# Refining a minibinder against a Rickettsiales nucleoside triphosphate pyrophosphatase

The starting design is a 91-residue minibinder that lays its third strand alongside a strand of its target, a nucleoside triphosphate pyrophosphatase from Rickettsiales. All structures and binding outcomes here come from a predictive model, and none is measured.

Target sequence: MLSNKEVLVLASSSEGRLKLLHSMQIYPDQICHPDIDETPLKDELPKSLALRLAITKAKKVSSGFSDAIIIAADTVSACGRRILPKASSDEDVMNCLKLLSGRRHRVYSAVSVLRIHQGKIEKQISKLTINIIRFKQLDESEIINYILSKEGLNKSGGCNIEGMASGFIKWMKGTVSSIIGLPLYETISLIKSIKHL

Starting design: MLTVEEAQEAFERARAVVRRAEPGAHVAAFVERPGPGEPPVVNVYRAPPDPDEPDLELVWLGEVVLPGAADGATLEEVAERLVEAIRRLLR

This is the structural model for those sequences.
Amino acid sequence: MLSNKEVLVLASSSEGRLKLLHSMQIYPDQICHPDIDETPLKDELPKSLALRLAITKAKKVSSGFSDAIIIAADTVSACGRRILPKASSDEDVMNCLKLLSGRRHRVYSAVSVLRIHQGKIEKQISKLTINIIRFKQLDESEIINYILSKEGLNKSGGCNIEGMASGFIKWMKGTVSSIIGLPLYETISLIKSIKHL
Amino acid sequence: MLTVEEAQEAFERARAVVRRAEPGAHVAAFVERPGPGEPPVVNVYRAPPDPDEPDLELVWLGEVVLPGAADGATLEEVAERLVEAIRRLLR
Repeated sequence: MLSNKEVLVLASSSEGRLKLLHSMQIYPDQICHPDIDETPLKDELPKSLALRLAITKAKKVSSGFSDAIIIAADTVSACGRRILPKASSDEDVMNCLKLLSGRRHRVYSAVSVLRIHQGKIEKQISKLTINIIRFKQLDESEIINYILSKEGLNKSGGCNIEGMASGFIKWMKGTVSSIIGLPLYETISLIKSIKHL
Repeated sequence: MLTVEEAQEAFERARAVVRRAEPGAHVAAFVERPGPGEPPVVNVYRAPPDPDEPDLELVWLGEVVLPGAADGATLEEVAERLVEAIRRLLR
């Protein structure tokens, strides 16, 4: 019962997520930015935030389609229960690095795959992965050099782990794709499940 | 009209009731407001027994539209309606 009119949609403007899908030879027919309020709810746990946002992004984008499979994701960095927001200033980046120095933190990566058929949500399945990153102890010159690079601006937790911050990582537990922002193993499994493959 | 937070609390109360009646019935929910002045919508998901399970998967069961401001429903009344709605979605 395959639909020839069903489009594959990535509900994310992230170039990193698109590159991950392309690496698996998955090519979305459309890329849609989900315009939702990403503010954490009062006392919301990081894992709940990641799941809620991924789910909500998929649902928001789905309202624009009659027949589609929609992939949405969200990634939340946290230290314990403290959600690490996107850094908007050099001071934010510095505070994040000082917090993470010599410690481990978690990266919660959620994916939601939604099938809309004849304008109604037929199925939505979502998964959360939990990843751990341990930073080495950072000295002041390392923090200053990172701030000068501007690499941490607009990044959750003030760091881009694919860039210079990769040199701060002592070890990781999880998968590379999940930490980047789209858990590929889970994503492929969910797409297969929602298509009954 | 309940806030998103109050609707989430109503869901938590309903979930506890459903679990006592049906111990294998594990659900989660996320509440959203579709637009300004519109009633909250509770999206109900089948969830694993342990919410801290490392392979957490949520499967959407359906949505429940909550009463609007004109209805004047209390948190407790909304929770009672959610019990019935959740049980219907689990069938």

Binder Leu56, Leu58 and Trp60 make backbone hydrogen bonds with target Leu128, Ser126 and Gln124, respectively. Beside this pairing, binder Phe30 and Tyr45 rest against a target helix carrying Leu51, Arg52 and Ile55. Salt bridges link binder Asp52 to target Lys47, binder Glu57 to target Lys127, and binder Glu32 and Glu63 to target Lys59.

Every substitution is in the binder. Each trial modifies the parent sequence, meaning the best design so far, and is judged against it.

## Trial 1: p.Asn43Asp + p.Leu58Val

This pair is expected to reduce affinity greatly. In the parent sequence, Asn43 on the second strand hydrogen-bonds to target Lys59, and Leu58 touches target Leu51. One substitution adds a charge and the other shortens a hydrophobic side chain, but the variant cannot be placed reliably on the target, so the cause is unresolved. Both are discarded.

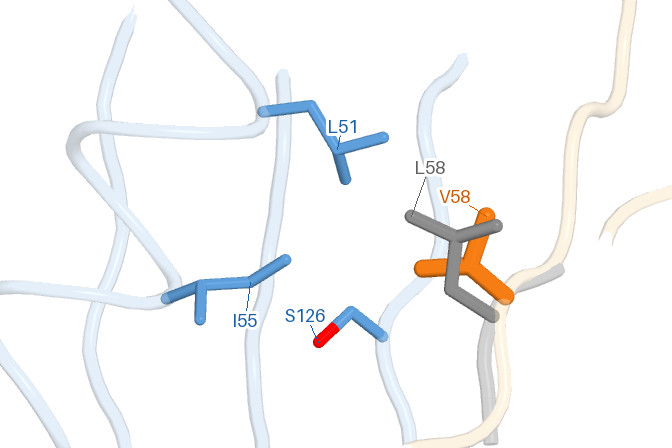
The p.Leu58Val site is shown with the old side chain in gray, the new one in orange, and target Leu51, Ile55 and Ser126 in blue. Throughout, dashed lines are the polar contacts of just the one model drawn; the text goes by what most predictions agree on, which may be fewer bonds.

## Trial 2: p.Glu32Pro + p.Trp60Val

A large loss of affinity is expected, and the parent sequence stays. Binder Glu32 gives up the charge that pairs with target Lys59, and binder Trp60 the ring that covers target Ile121 and Gln124. No dependable binding arrangement emerges. Proline may also distort the first strand, though its effect is not isolated.

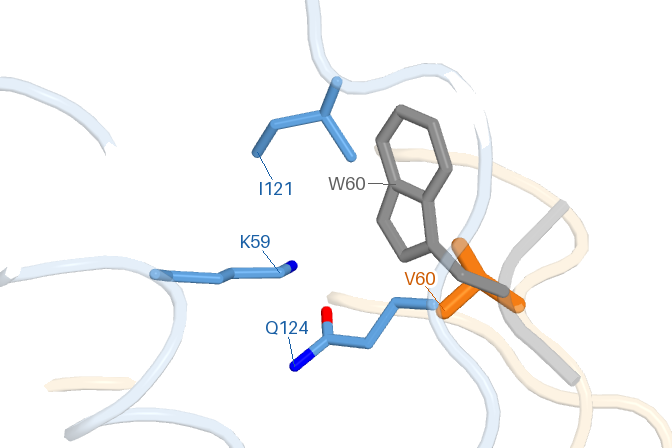
The p.Trp60Val site appears with target Lys59, Ile121 and Gln124.

## Trial 3: p.Val4Ile

Predicted affinity is essentially unchanged. Position 4 lies in the binder's first helix, where neither valine nor the slightly larger isoleucine keeps contact with the target. Valine is retained.

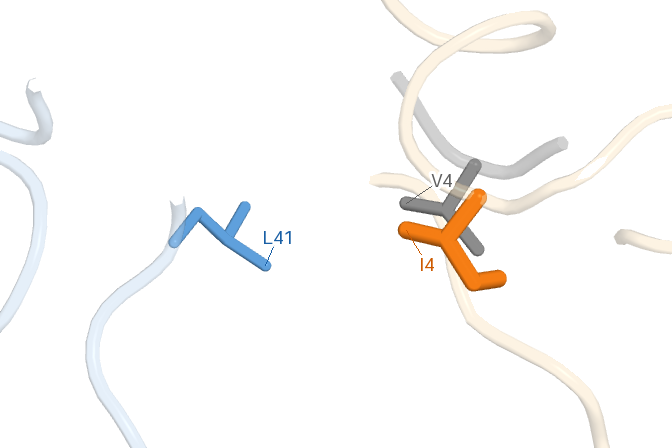
The p.Val4Ile site is drawn with target Leu41.

## Trial 4: p.Asp52Trp + p.Trp60Tyr

These substitutions are expected to reduce affinity and are dropped. Tryptophan in the binder's loop cannot reproduce the salt bridge to target Lys47, while tyrosine offers target Ile121 and Gln124 a smaller ring. Either could matter, and the variant's placement is too uncertain to reveal new contacts.

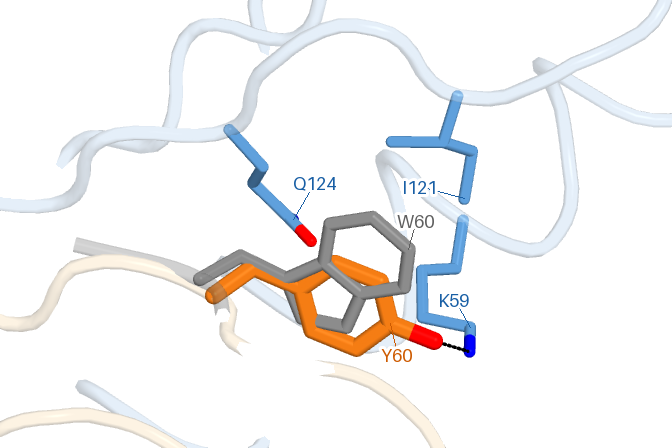
Target Lys59, Ile121 and Gln124 are shown around p.Trp60Tyr.

## Trial 5: p.Glu57Asn

This single substitution is expected to reduce affinity sharply, so it is rejected. Binder Glu57 lies along target Ile125 and Lys127 and pairs with the lysine's charge; with asparagine, no convincing complex is modelled. Asparagine is both shorter and neutral, which suggests that reach, charge or both matter here.

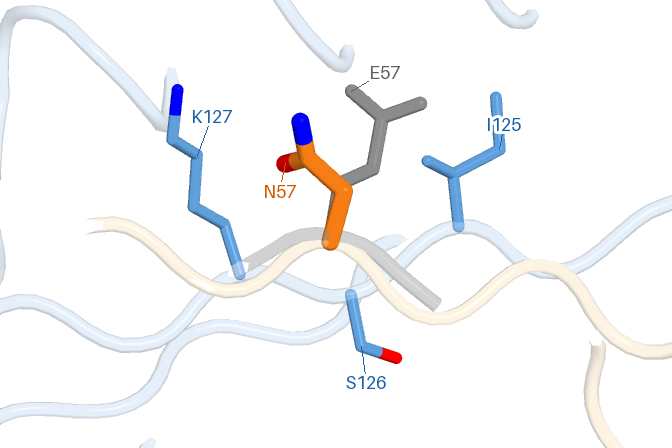
The p.Glu57Asn site appears beside target Ile125, Ser126 and Lys127.

## Trial 6: p.Glu5Val + p.Phe30Trp

Expected affinity falls steeply, and neither substitution is kept. Binder Glu5, in the first helix, has no lasting target contact, whereas binder Phe30, on the first strand, sits against target Leu51, Arg52 and Ile55. Tryptophan may be too bulky there, but with paired substitutions and no reliable placement, that remains a guess.

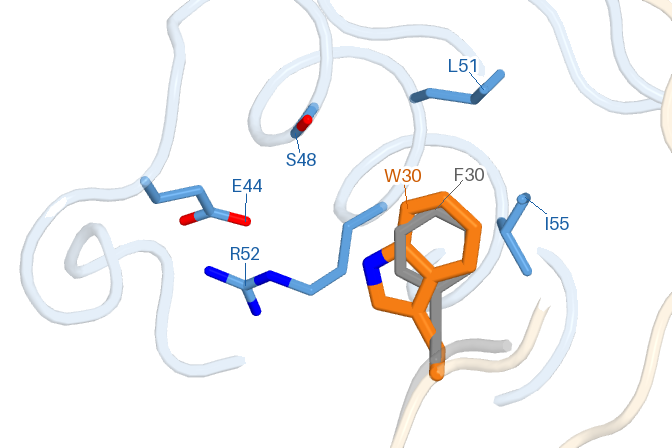
The p.Phe30Trp site is shown with target residues including Leu51, Arg52 and Ile55.

## Trial 7: p.Pro54Ala

The substitution is expected to leave affinity about the same. Proline in this binder loop only grazes target Leu128, and alanine only grazes target Leu128 and Thr129, consistent with a peripheral role. The parent sequence stands.

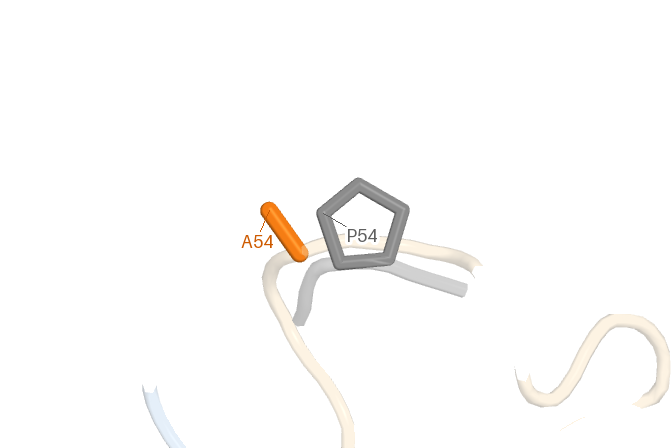
The p.Pro54Ala site has no target residue near enough to draw.

## Trial 8: p.Leu58Val + p.Trp60Leu

No appreciable change in affinity is expected, and the pair is not adopted. Binder Val58 still meets target Leu51 and adds packing with target Ser126, while binder Leu60 keeps target Gln124 but loses Ile121. Binder Asn43 and Leu56 stop packing against target Lys59 and Leu51, respectively. Both substituted positions preserve their backbone hydrogen bonds, which may explain the tolerance.

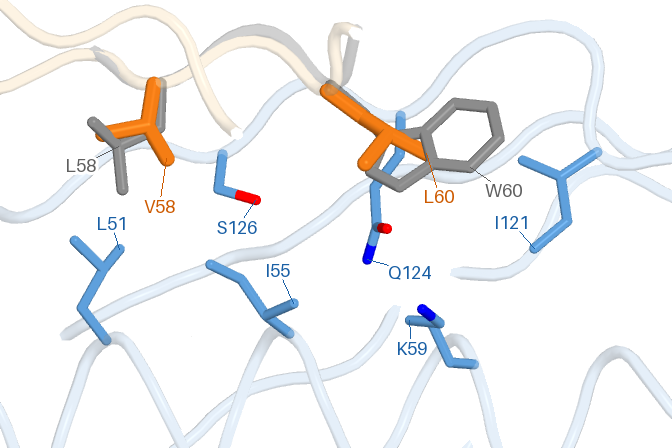
The p.Leu58Val + p.Trp60Leu sites appear with target residues including Leu51, Ile121, Gln124 and Ser126.

## Trial 9: p.Glu57Gln + p.Leu58Tyr

Together these are expected to enhance affinity, and the variant becomes the parent sequence. Binder Gln57 still lies along target Ile125 and Lys127, with a hydrogen bond replacing the salt bridge. Binder Tyr58 keeps its contact with target Leu51 and its backbone bond to target Ser126, though binder Leu56 leaves that leucine.

Neither substitution can take sole credit. Because glutamine is neutral but as long as glutamate, asparagine's earlier problem was plausibly its shorter reach.

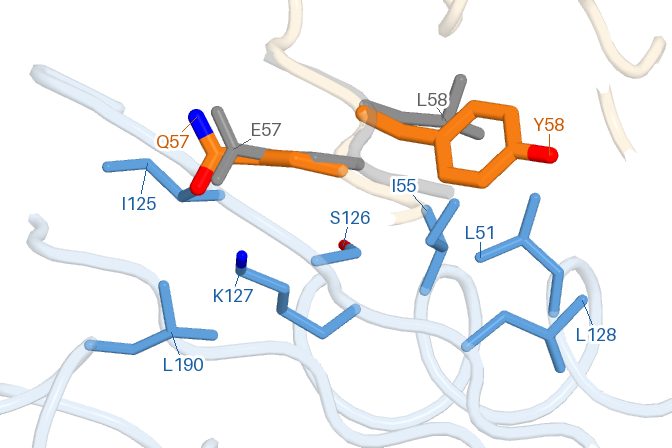
The p.Glu57Gln + p.Leu58Tyr sites are drawn with target residues including Leu51, Ile125, Ser126 and Lys127.

## Trial 10: p.Phe30Met + p.Trp60Phe

The pair is expected to reduce affinity severely and is set aside. In the current parent sequence, Phe30 contacts target Arg52 and Ile55, and Trp60 covers target Ile121. The variant's position on the target is uncertain. Since leucine was tolerated at binder position 60, losing the ring at position 30 is the likelier, though unproven, cause.

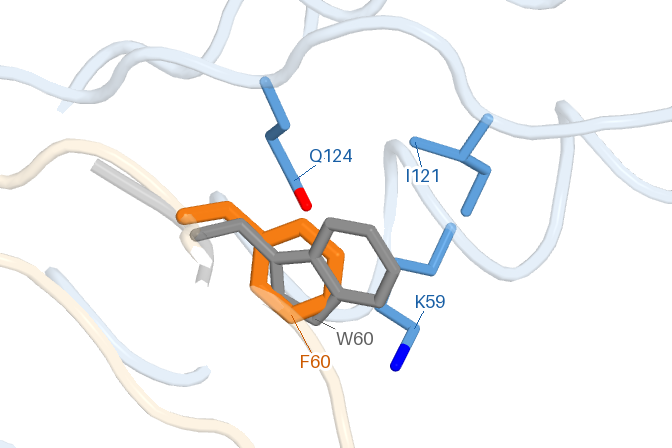
The p.Trp60Phe site is shown with target Lys59, Ile121 and Gln124.

## Trial 11: p.Ala28Met

An affinity gain is expected, and the substitution is carried forward. Alanine on the binder's first strand makes no steady contact, but methionine reaches target Leu51, and binder Phe30 regains contact with that residue too. The longer, flexible side chain probably fills space beside the leucine and buries more hydrophobic surface.

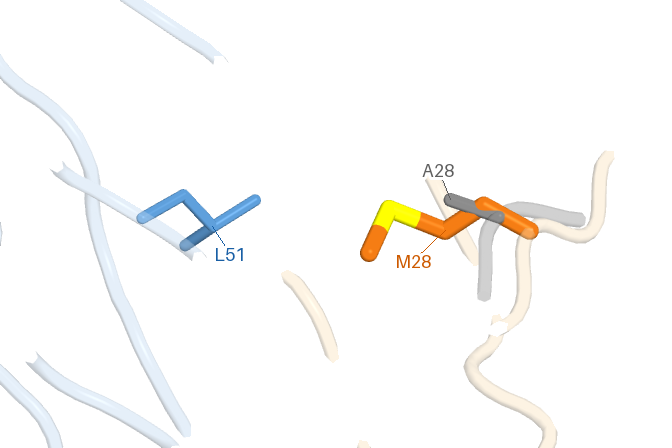
Target Leu51 is drawn beside p.Ala28Met.

## Trial 12: p.Glu32Gln

This substitution is expected to reduce affinity. Binder Glu32 forms a salt bridge with target Lys59, whereas glutamine holds no persistent target contact. The side chains are similar in size, so lost charge is the likely explanation. Glutamate stays.

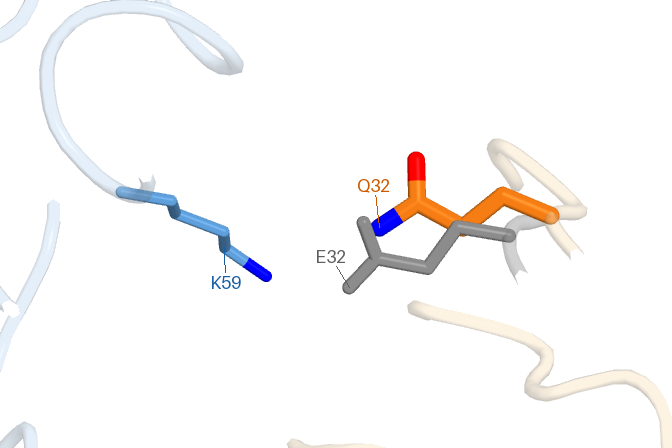
The p.Glu32Gln site appears with target Lys59.

## Trial 13: p.Tyr45Ile + p.Asp52Glu

The combination is expected to enhance affinity, and both substitutions join the parent sequence. On the binder's second strand, isoleucine only brushes target Ile55, where tyrosine had packed. In the loop, glutamate preserves the salt bridge to target Lys47. Its extra length may ease that pairing, but the contacts do not clearly explain the gain.

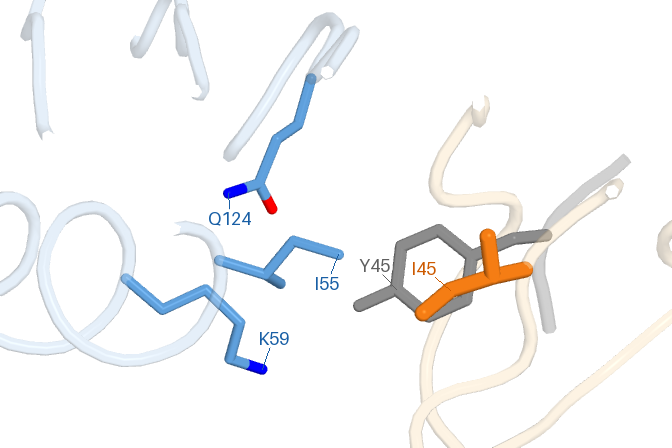
The p.Tyr45Ile site is shown with target Ile55, Lys59 and Gln124.

## Trial 14: p.Val17Glu + p.Glu32Gln

Lower affinity is expected, so the parent sequence is unchanged. Neither residue at position 17, in the binder's first helix, steadily contacts the target. Binder Glu32 now only skims target Thr56 and Lys59, and glutamine skims Thr56 alone. Lost attraction to the lysine would fit trial 12, although the helix substitution may also contribute.

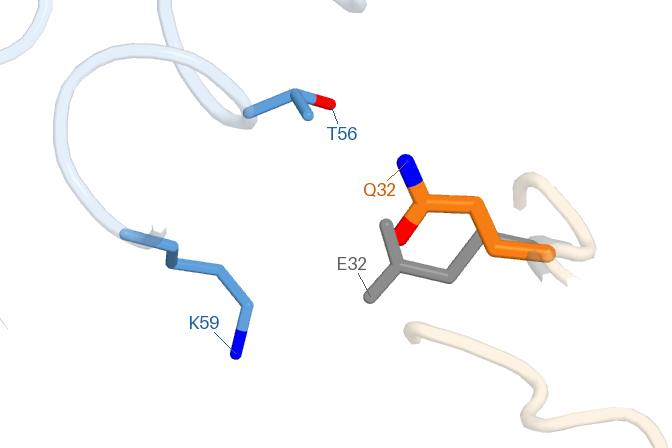
Target Thr56 and Lys59 are drawn with p.Glu32Gln.

## Trial 15: p.Gln57Glu + p.Tyr58Leu

Restoring these starting residues is expected to reduce affinity greatly, and the reversal is rejected. Local contacts largely persist, but glutamate does not recover its salt bridge to target Lys127. Elsewhere, binder Phe30 loses target Leu51, and binder Leu56 loses its backbone bond to target Leu128. The glutamine and tyrosine may therefore help seat the wider interface.

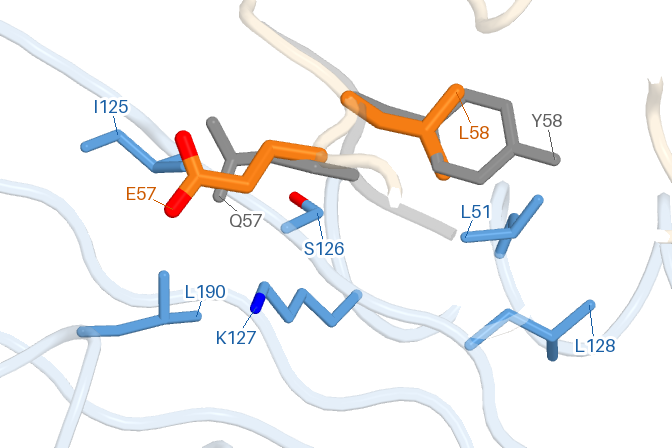
The p.Gln57Glu + p.Tyr58Leu sites appear with target residues including Leu51, Ile125, Lys127 and Leu128.

## Trial 16: p.Phe30Glu + p.Asn43Pro

Much weaker binding is predicted, and both substitutions are discarded. Glutamate brings a charge to the site facing hydrophobic target Leu51 and Ile55. Proline removes the side chain that hydrogen-bonds to target Lys59 and suits a strand poorly. Either could be damaging, and there is no trustworthy modelled complex to distinguish them.

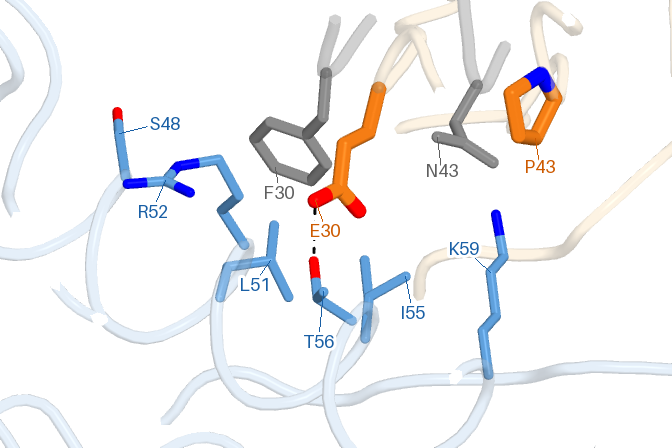
The p.Phe30Glu + p.Asn43Pro sites are shown with target residues including Leu51, Arg52, Ile55 and Lys59.

## Trial 17: p.Asp55Asn + p.Glu63Gln

Neutralizing these third-strand residues is expected to reduce affinity, so both acids stay. Binder position 55 makes only glancing contact with target Lys127 before and after. At binder position 63, the salt bridge to target Lys59 dwindles to a faint contact, making this the more plausible source of the loss.

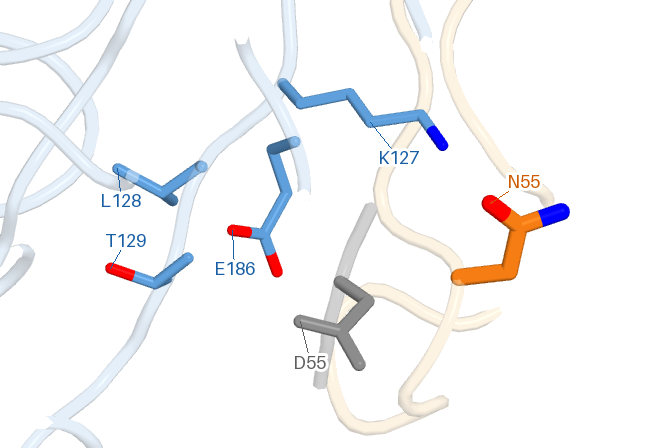
The p.Asp55Asn site is drawn with target Lys127, Leu128, Thr129 and Glu186.

## Trial 18: p.Glu32Ile + p.Tyr58Leu

A large reduction in affinity is expected, and the pair is not kept. Binder Ile32, Gln57, Leu58 and Val59 gain packing with target Thr56, Leu190, Ser126 and Ile125, respectively. However, binder Met28 leaves target Leu51, and binder Leu56 loses its backbone bond to target Leu128. That bond disappears in both trials that remove Tyr58, suggesting, without isolating, a role for the tyrosine.

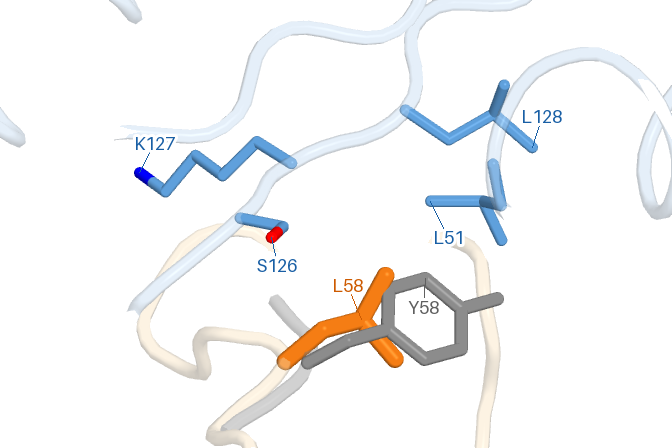
The p.Tyr58Leu site appears with target Leu51, Ser126, Lys127 and Leu128.

## The resulting design

The best design is the parent sequence established in trial 13, carrying p.Ala28Met + p.Tyr45Ile + p.Asp52Glu + p.Glu57Gln + p.Leu58Tyr. Together these are expected to enhance affinity greatly over the start, and the interface is modelled with confidence.

Final sequence: MLTVEEAQEAFERARAVVRRAEPGAHVMAFVERPGPGEPPVVNVIRAPPDPEEPDLQYVWLGEVVLPGAADGATLEEVAERLVEAIRRLLR

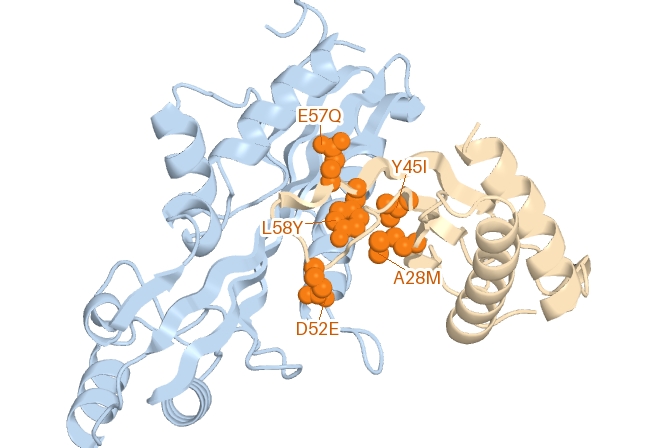
The whole final complex shows the target in pale blue, the binder in pale orange, and side chains that differ from the start as orange spheres.

## What this target wants from a binder

The predictions favor a binder strand whose positions 56, 58 and 60 pair through the backbone with target Leu128, Ser126 and Gln124. Along it, they favor glutamine at position 57, long enough to lie across target Ile125 and Lys127, together with tyrosine at 58. Binder Trp60 covers target Ile121, although leucine is tolerated there alongside Val58.

The target's helical patch of Leu51 and Ile55 is best served by hydrophobic side chains, with methionine at binder position 28 and phenylalanine at 30. Around it, the predictions favor partners for the lysines: an acid at binder position 52 for target Lys47, and acids at binder positions 32 and 63, plus Asn43, for target Lys59.

They disfavor asparagine at binder position 57 and neutralizing position 32. On the less direct evidence of paired substitutions, they also argue against prolines in the binder's strands, replacing Phe30, returning Tyr58 to leucine, and removing the acids at 52 or 63. Extra packing elsewhere does not appear to compensate for weakening the strand pairing and the cover over target Leu51.